# Fitting a minibinder to a hydrophobic patch among acidic residues

Where exposed hydrocarbon lies beside carboxylates, a binder has to cover the greasy side chains without stranding the charged ones away from water or a polar partner. A largely helical site on the target, a response regulatory domain-containing protein, posed this problem for a 90-residue minibinder.

Target sequence: MSQPRNAVLVVEDEILIRMEAVDMMHDAGFRTYEAKSADAALATLNGTSDIAILFTDVEMPGSMNGLKLAAHVSATWPDIRIIVASGILGVRDADLPPGARFFPKPYPTDQIIDALHQMTGDPA

Starting binder sequence: MSKRDFEELSAESLAHMQALLYGEVGPDEFANRFIDFLREVKREFGEGARKLLERDRRILIMLRDYLLAGGEYEKARAVQRVIDEIERLL

This is the structural model for those sequences.
Amino acid sequence: MSQPRNAVLVVEDEILIRMEAVDMMHDAGFRTYEAKSADAALATLNGTSDIAILFTDVEMPGSMNGLKLAAHVSATWPDIRIIVASGILGVRDADLPPGARFFPKPYPTDQIIDALHQMTGDPA
Amino acid sequence: MSKRDFEELSAESLAHMQALLYGEVGPDEFANRFIDFLREVKREFGEGARKLLERDRRILIMLRDYLLAGGEYEKARAVQRVIDEIERLL
């Protein structure tokens, strides 16, 4: 009956950075799914229905980088909100799907938590 | 602890964990250095260090479990030493 959309899919290939992101999402009150690649992320999205937010790194190995993943998710699951993180300068607003937010690494924790709550309407 | 301090110290905590994970430092050196760092943070910020210590404890538990699953028992023991010290500092 109740099916809260309160999960974040964390897409990051570096294990410690992914652990940091997972901790941040849990601290903000979200459950998490994890993926090491865009392909794994898409498999998870196809198999679940409670993901509210895609949180993805830009630089990932595989067939699709994080910006391409974000664009695909925006087109395929328009209700999923998108946060993009990068340690590399040069990601422009024009590179992002509409409504997506960008944050640098290392993560500005407070700003990302605020964005998570704004994107879902979920109070902290 | 200021927002900037928390962010900078969190990044330093992650750097200690990365050095262990990628083999840049040995398990005992990791534990000794990280414990010294956390003690300094507690000395400087007192109860203001609580959020950082609790965050590091949660991440270190995840790292310990990852290392155990991979058979990295010496590294996992060193991570446990840091976890134990955080519990003393809290």

All structures and effects on binding described here came from a prediction model, so they are plausible estimates rather than measurements.

At the start, the binder's first and third helices surrounded target Leu16, and the third also met target Ile15, Met19, Glu20 and Asp23. Each mutant was made from the best design so far, called the reference, and compared with it.

## I59K

Lysine in place of binder Ile59, on the third helix, was predicted to destabilize the complex severely. Isoleucine had rested against target Glu20 and Asp23, whereas lysine formed salt bridges with both and touched Met19. However, the binder shifted: its Leu14 and Met17 left target Leu16, and its Tyr22 lost a hydrogen bond to target Glu14. The new charge pairs apparently could not make up for the disturbed fit, and Ile59 stayed.

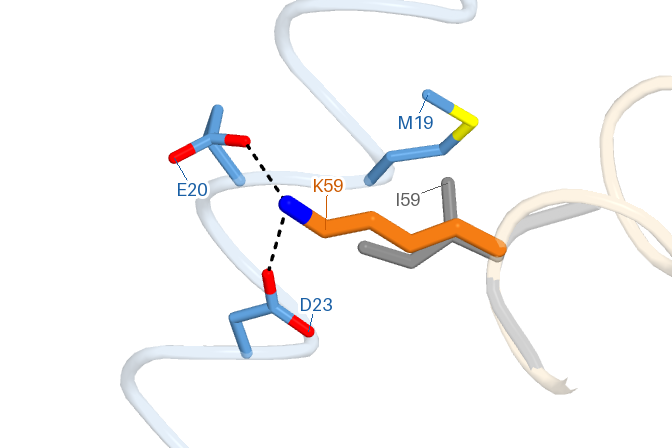
I59K near target Met19, Glu20 and Asp23, with the old binder overlaid on the new pose, the old side chain gray, the new one orange and target residues blue. These views use one predicted model apiece and draw its polar contacts as dashes; the description keeps to bonds found in a majority of the models.

## M17L

Predicted binding was essentially unchanged when binder Met17, on the first helix, became leucine. Both side chains lay against target Leu16, as suits two nonpolar residues of similar size. Elsewhere, gains at target Asp110 and Met19 came with less packing on Asp23. The reference kept methionine.

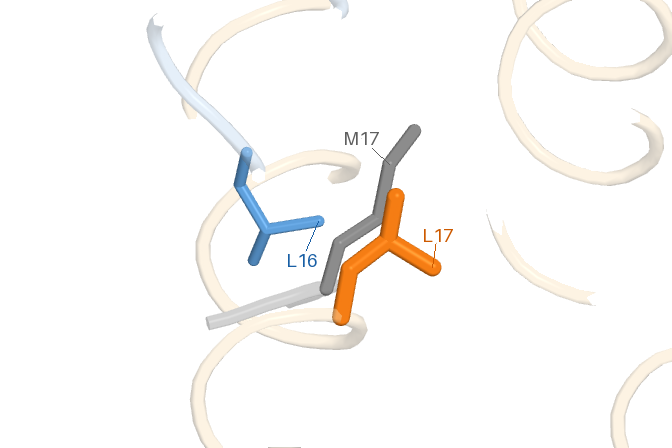
M17L beside target Leu16.

## E7D

Shortening binder Glu7 to aspartate made the modelled interaction stronger. From the first helix, glutamate had only grazed target Pro108 and Thr109. Aspartate packed against the proline and hydrogen-bonded to both the backbone and side chain of the threonine, while binder Phe6 and Ala11 gained contacts with target Thr109 and Pro106, respectively. One methylene fewer probably placed the carboxylate at a better distance from its partners. This mutant became the reference.

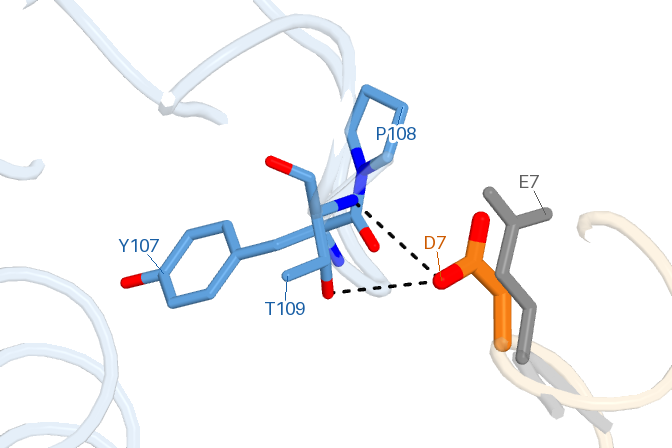
E7D with target Tyr107, Pro108 and Thr109.

## L63I

Replacing binder Leu63 with isoleucine reduced predicted binding. This third-helix position traded its contact with target Leu16 for one with Met19, and binder Phe6 and Asp7 lost their hold on target Thr109. Branching closer to the backbone may have put the same bulk in a less useful place. The replacement was dropped.

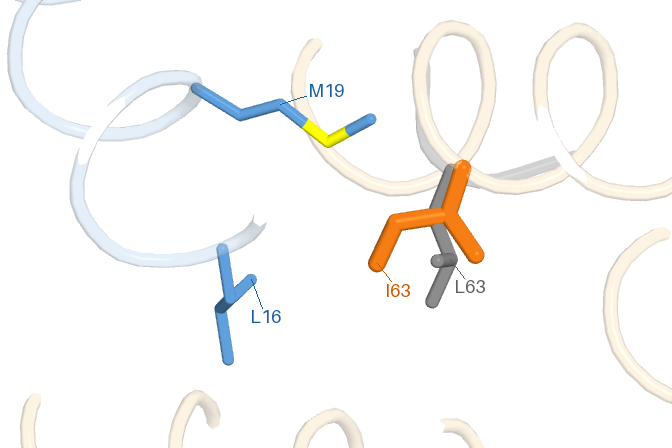
L63I with target Leu16 and Met19.

## M62A

Trimming binder Met62, on the third helix, to alanine was predicted to be tolerated. Alanine still touched target Met19, suggesting that the long thioether chain added little. With no clear gain, the reference stood.

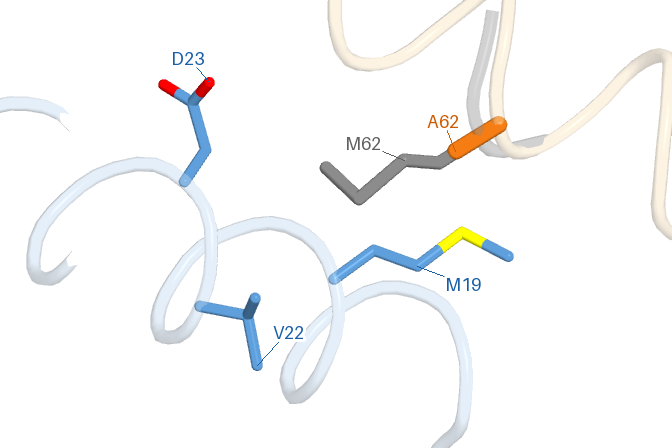
M62A near target Met19, Val22 and Asp23.

## A11Y

The modelled interaction held steady when binder Ala11 became tyrosine. Either residue reached from the first helix to Pro106 in a target loop, so the ring found room but no additional partner. Alanine was retained.

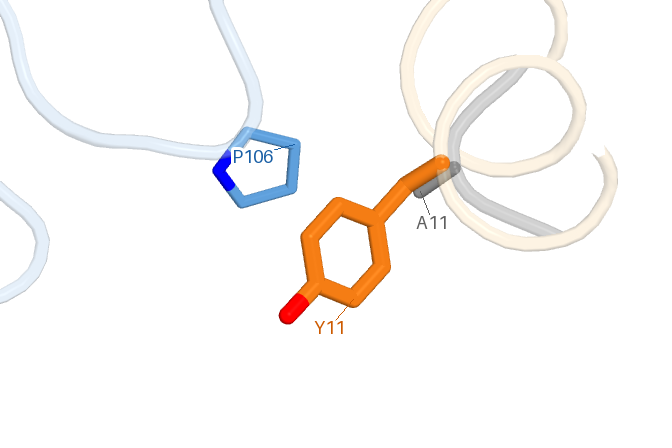
A11Y beside target Pro106.

## I59L

Leucine at binder position 59 was predicted to be damaging. It kept isoleucine's contact with target Asp23 but exchanged Glu20 for Met19, and the contacts from binder Phe6 and Asp7 to target Thr109 disappeared. Taken with the lysine mutant, this suggested that isoleucine's particular shape helped seat the binder, and that hydrophobicity alone was insufficient. Ile59 remained.

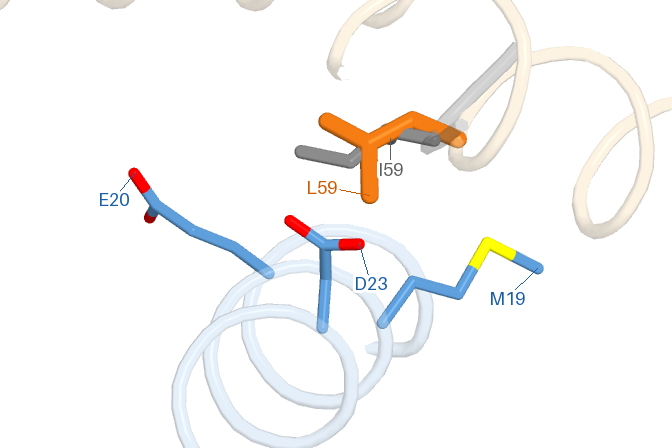
I59L with target Met19, Glu20 and Asp23.

## M62I

Predicted binding fell sharply with isoleucine in place of binder Met62. Both residues touched target Met19, so the contacts did not explain the loss. Since alanine had been tolerated, one possibility is that isoleucine's branched beta carbon, the side-chain atom nearest the backbone, fitted this helical position poorly. The mutant was set aside.

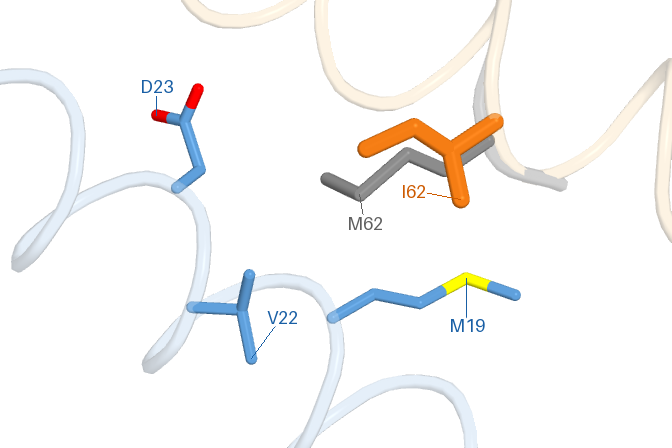
M62I near target Met19, Val22 and Asp23.

## M17Y

Changing binder Met17 to tyrosine made the modelled interaction much weaker. The ring still met target Leu16, but binder Phe6 and Asp7 lost their packing and hydrogen bonds with target Thr109. A bulky, rigid group may have displaced the first helix enough to affect its far end. Methionine stayed.

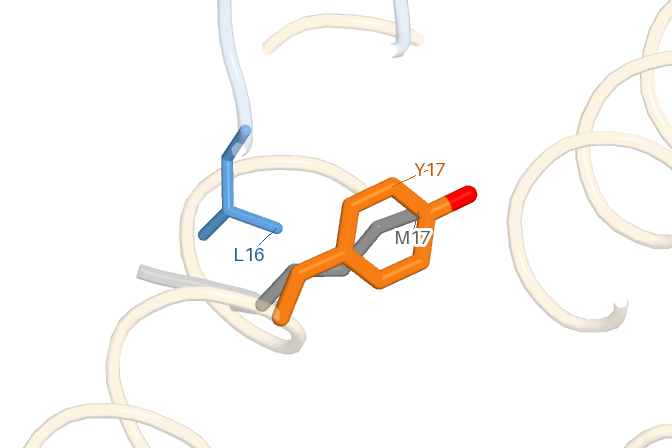
M17Y beside target Leu16.

## M17V

Valine at binder position 17 was predicted to destabilize the complex greatly, and was not kept. Like methionine, it touched target Leu16, and the third helix gained contacts with target Met19 and Val22. On the first helix, however, Lys3 came away from target Asp110, Phe6 left target Thr109, and Asp7 lost its bond to that threonine's backbone. Across its variants, position 17 seemed to need a medium-length, nonaromatic side chain.

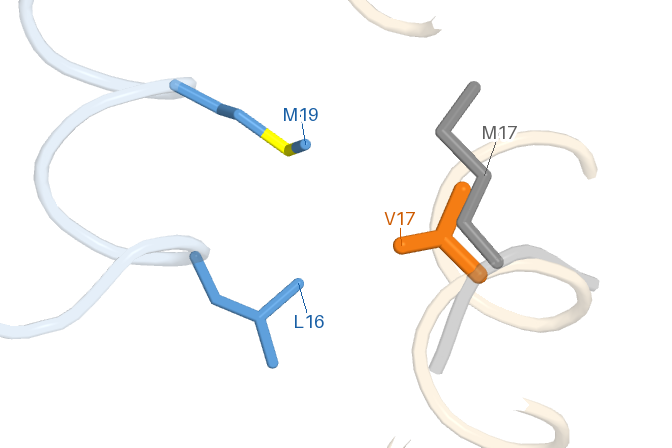
M17V with target Leu16 and Met19, the old binder overlaid on the new pose.

## M62S

Swapping binder Met62 for serine left predicted binding about the same. Serine preserved the contact with target Met19, although binder Arg58 no longer packed against target Asp23. Tolerance of even a small polar residue supported the idea that shape had been isoleucine's problem here. The reference did not change.

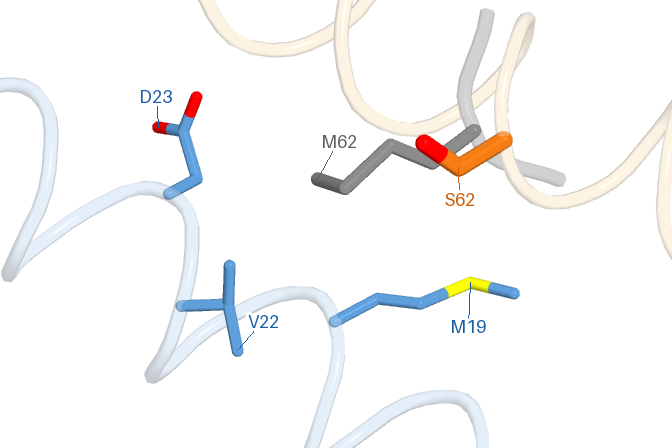
M62S near target Met19, Val22 and Asp23.

## L63Y

Tyrosine in place of binder Leu63 was predicted to stabilize the complex. It leaned on target Leu16 just as leucine had, so no new partner accounted for the gain. A broad aromatic face may have covered Leu16 more fully, which would also fit the setback when isoleucine lost that contact. The new reference carried E7D/L63Y.

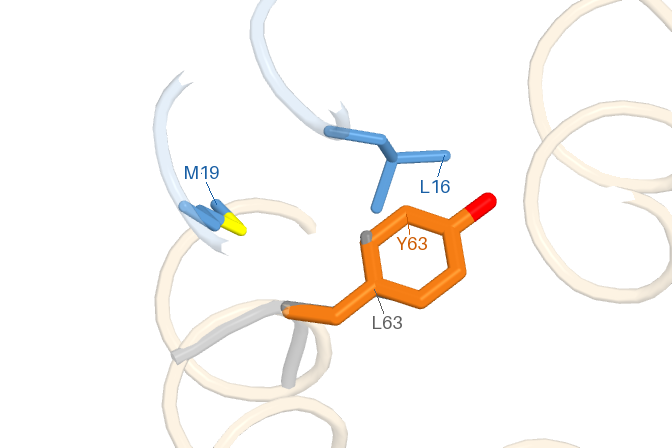
L63Y with target Leu16 and Met19.

## Q18M

Replacing binder Gln18 with methionine was predicted to be neutral. Glutamine had contacted target Leu16 from the first helix, and methionine reached Ile17 as well. The extra nonpolar contact brought no clear benefit, and glutamine remained.

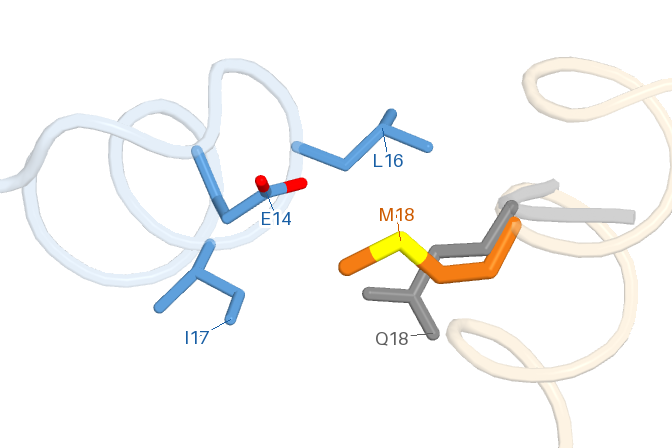
Q18M with target Glu14, Leu16 and Ile17.

## L21F

The modelled interaction was about as strong with phenylalanine as with leucine at binder position 21, further along the first helix. The ring kept the contact with target Leu16 and added Ile15. Leucine probably covered this part of the patch well enough already, and it was retained.

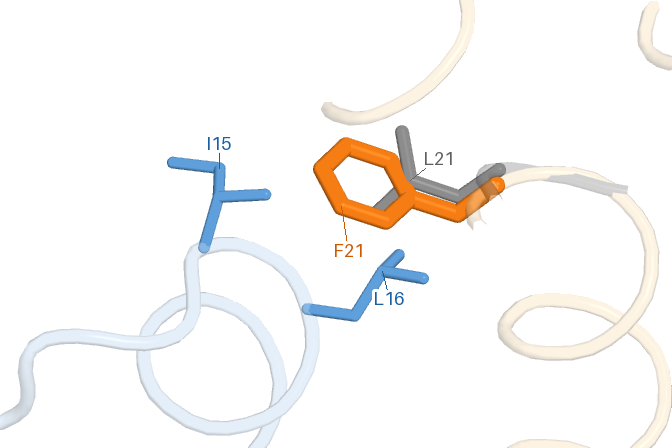
L21F beside target Ile15 and Leu16.

## F6Y

Turning binder Phe6 into tyrosine was predicted to be tolerated. Both rings rested on target Thr109 from early in the first helix, and the added hydroxyl found no hydrogen-bond partner on the target. The replacement was not carried forward.

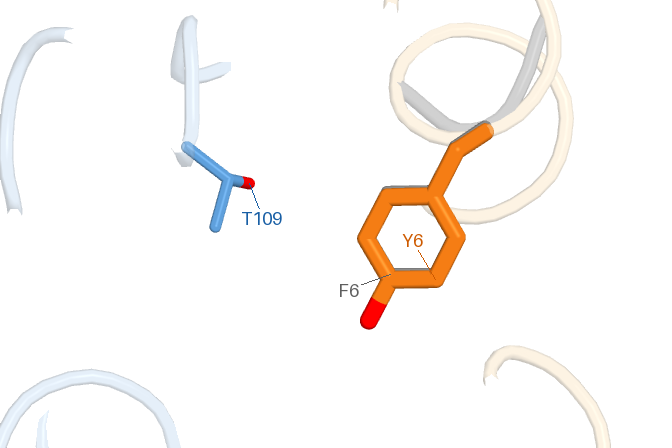
F6Y beside target Thr109.

## K51R

Predicted binding improved when binder Lys51, on the third helix, became arginine. Lysine had scarcely reached target Asp110, whereas arginine formed a salt bridge with it, and binder Lys3 lost its own bridge to that aspartate. As the charge was unchanged, the gain plausibly came from arginine's longer reach and flat guanidinium group, which pairs well with a carboxylate. This replacement was kept.

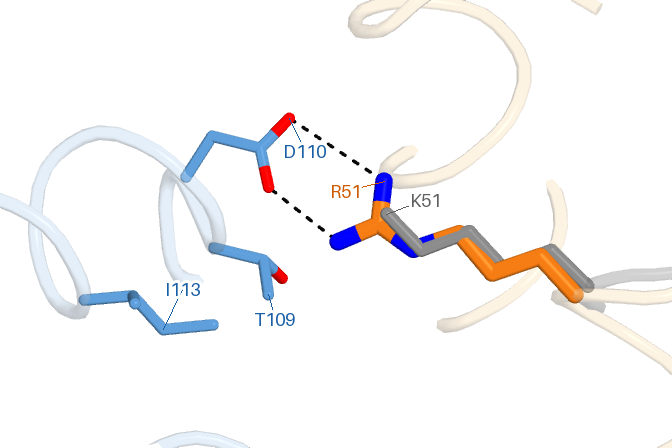
K51R with target Thr109, Asp110 and Ile113.

## E7D/K51R/L63Y

The best design overall carried E7D/K51R/L63Y. Its predicted binding was much improved over the start, and its interface was modelled with confidence.

Final binder sequence: MSKRDFDELSAESLAHMQALLYGEVGPDEFANRFIDFLREVKREFGEGARRLLERDRRILIMYRDYLLAGGEYEKARAVQRVIDEIERLL

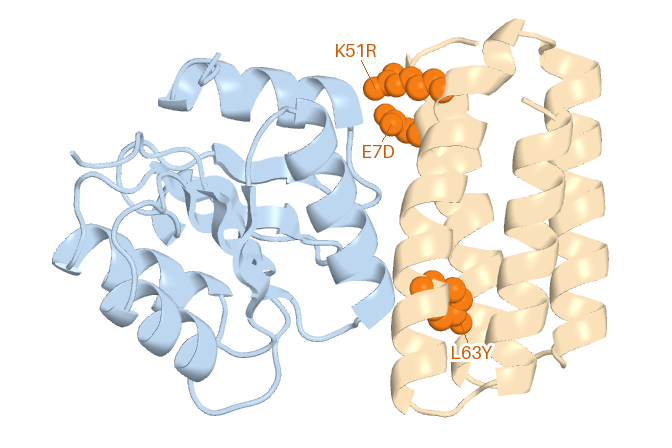
The final complex, with the target pale blue, the binder pale orange and the E7D/K51R/L63Y side chains as orange spheres.

## What this target wants from a binder

The predictions favored a mostly nonpolar cradle around target Leu16, built from binder Leu14, Met17, Gln18, Leu21 and Tyr63, with Tyr66 covering target Ile15 and Met19. Methionine or leucine suited position 17, and tyrosine did best at 63. Extra bulk or hydrophobicity at binder positions 11, 18 and 21 added little, while position 62 accepted small residues as readily as methionine.

Around that cradle, the favored design paired binder Arg51, Arg55 and Arg58 with target Asp110, Glu20 and Asp23, respectively. It held target Thr109 with a short carboxylate at binder position 7 and an aromatic ring at 6.

The predictions argued against tyrosine or valine at binder position 17, isoleucine at 62 or 63, and lysine or leucine in place of Ile59, despite the target acids next to it. Most of these replacements also cost contacts elsewhere, so the favored side chains appeared to be those that fitted locally while leaving both binder helices seated on the target.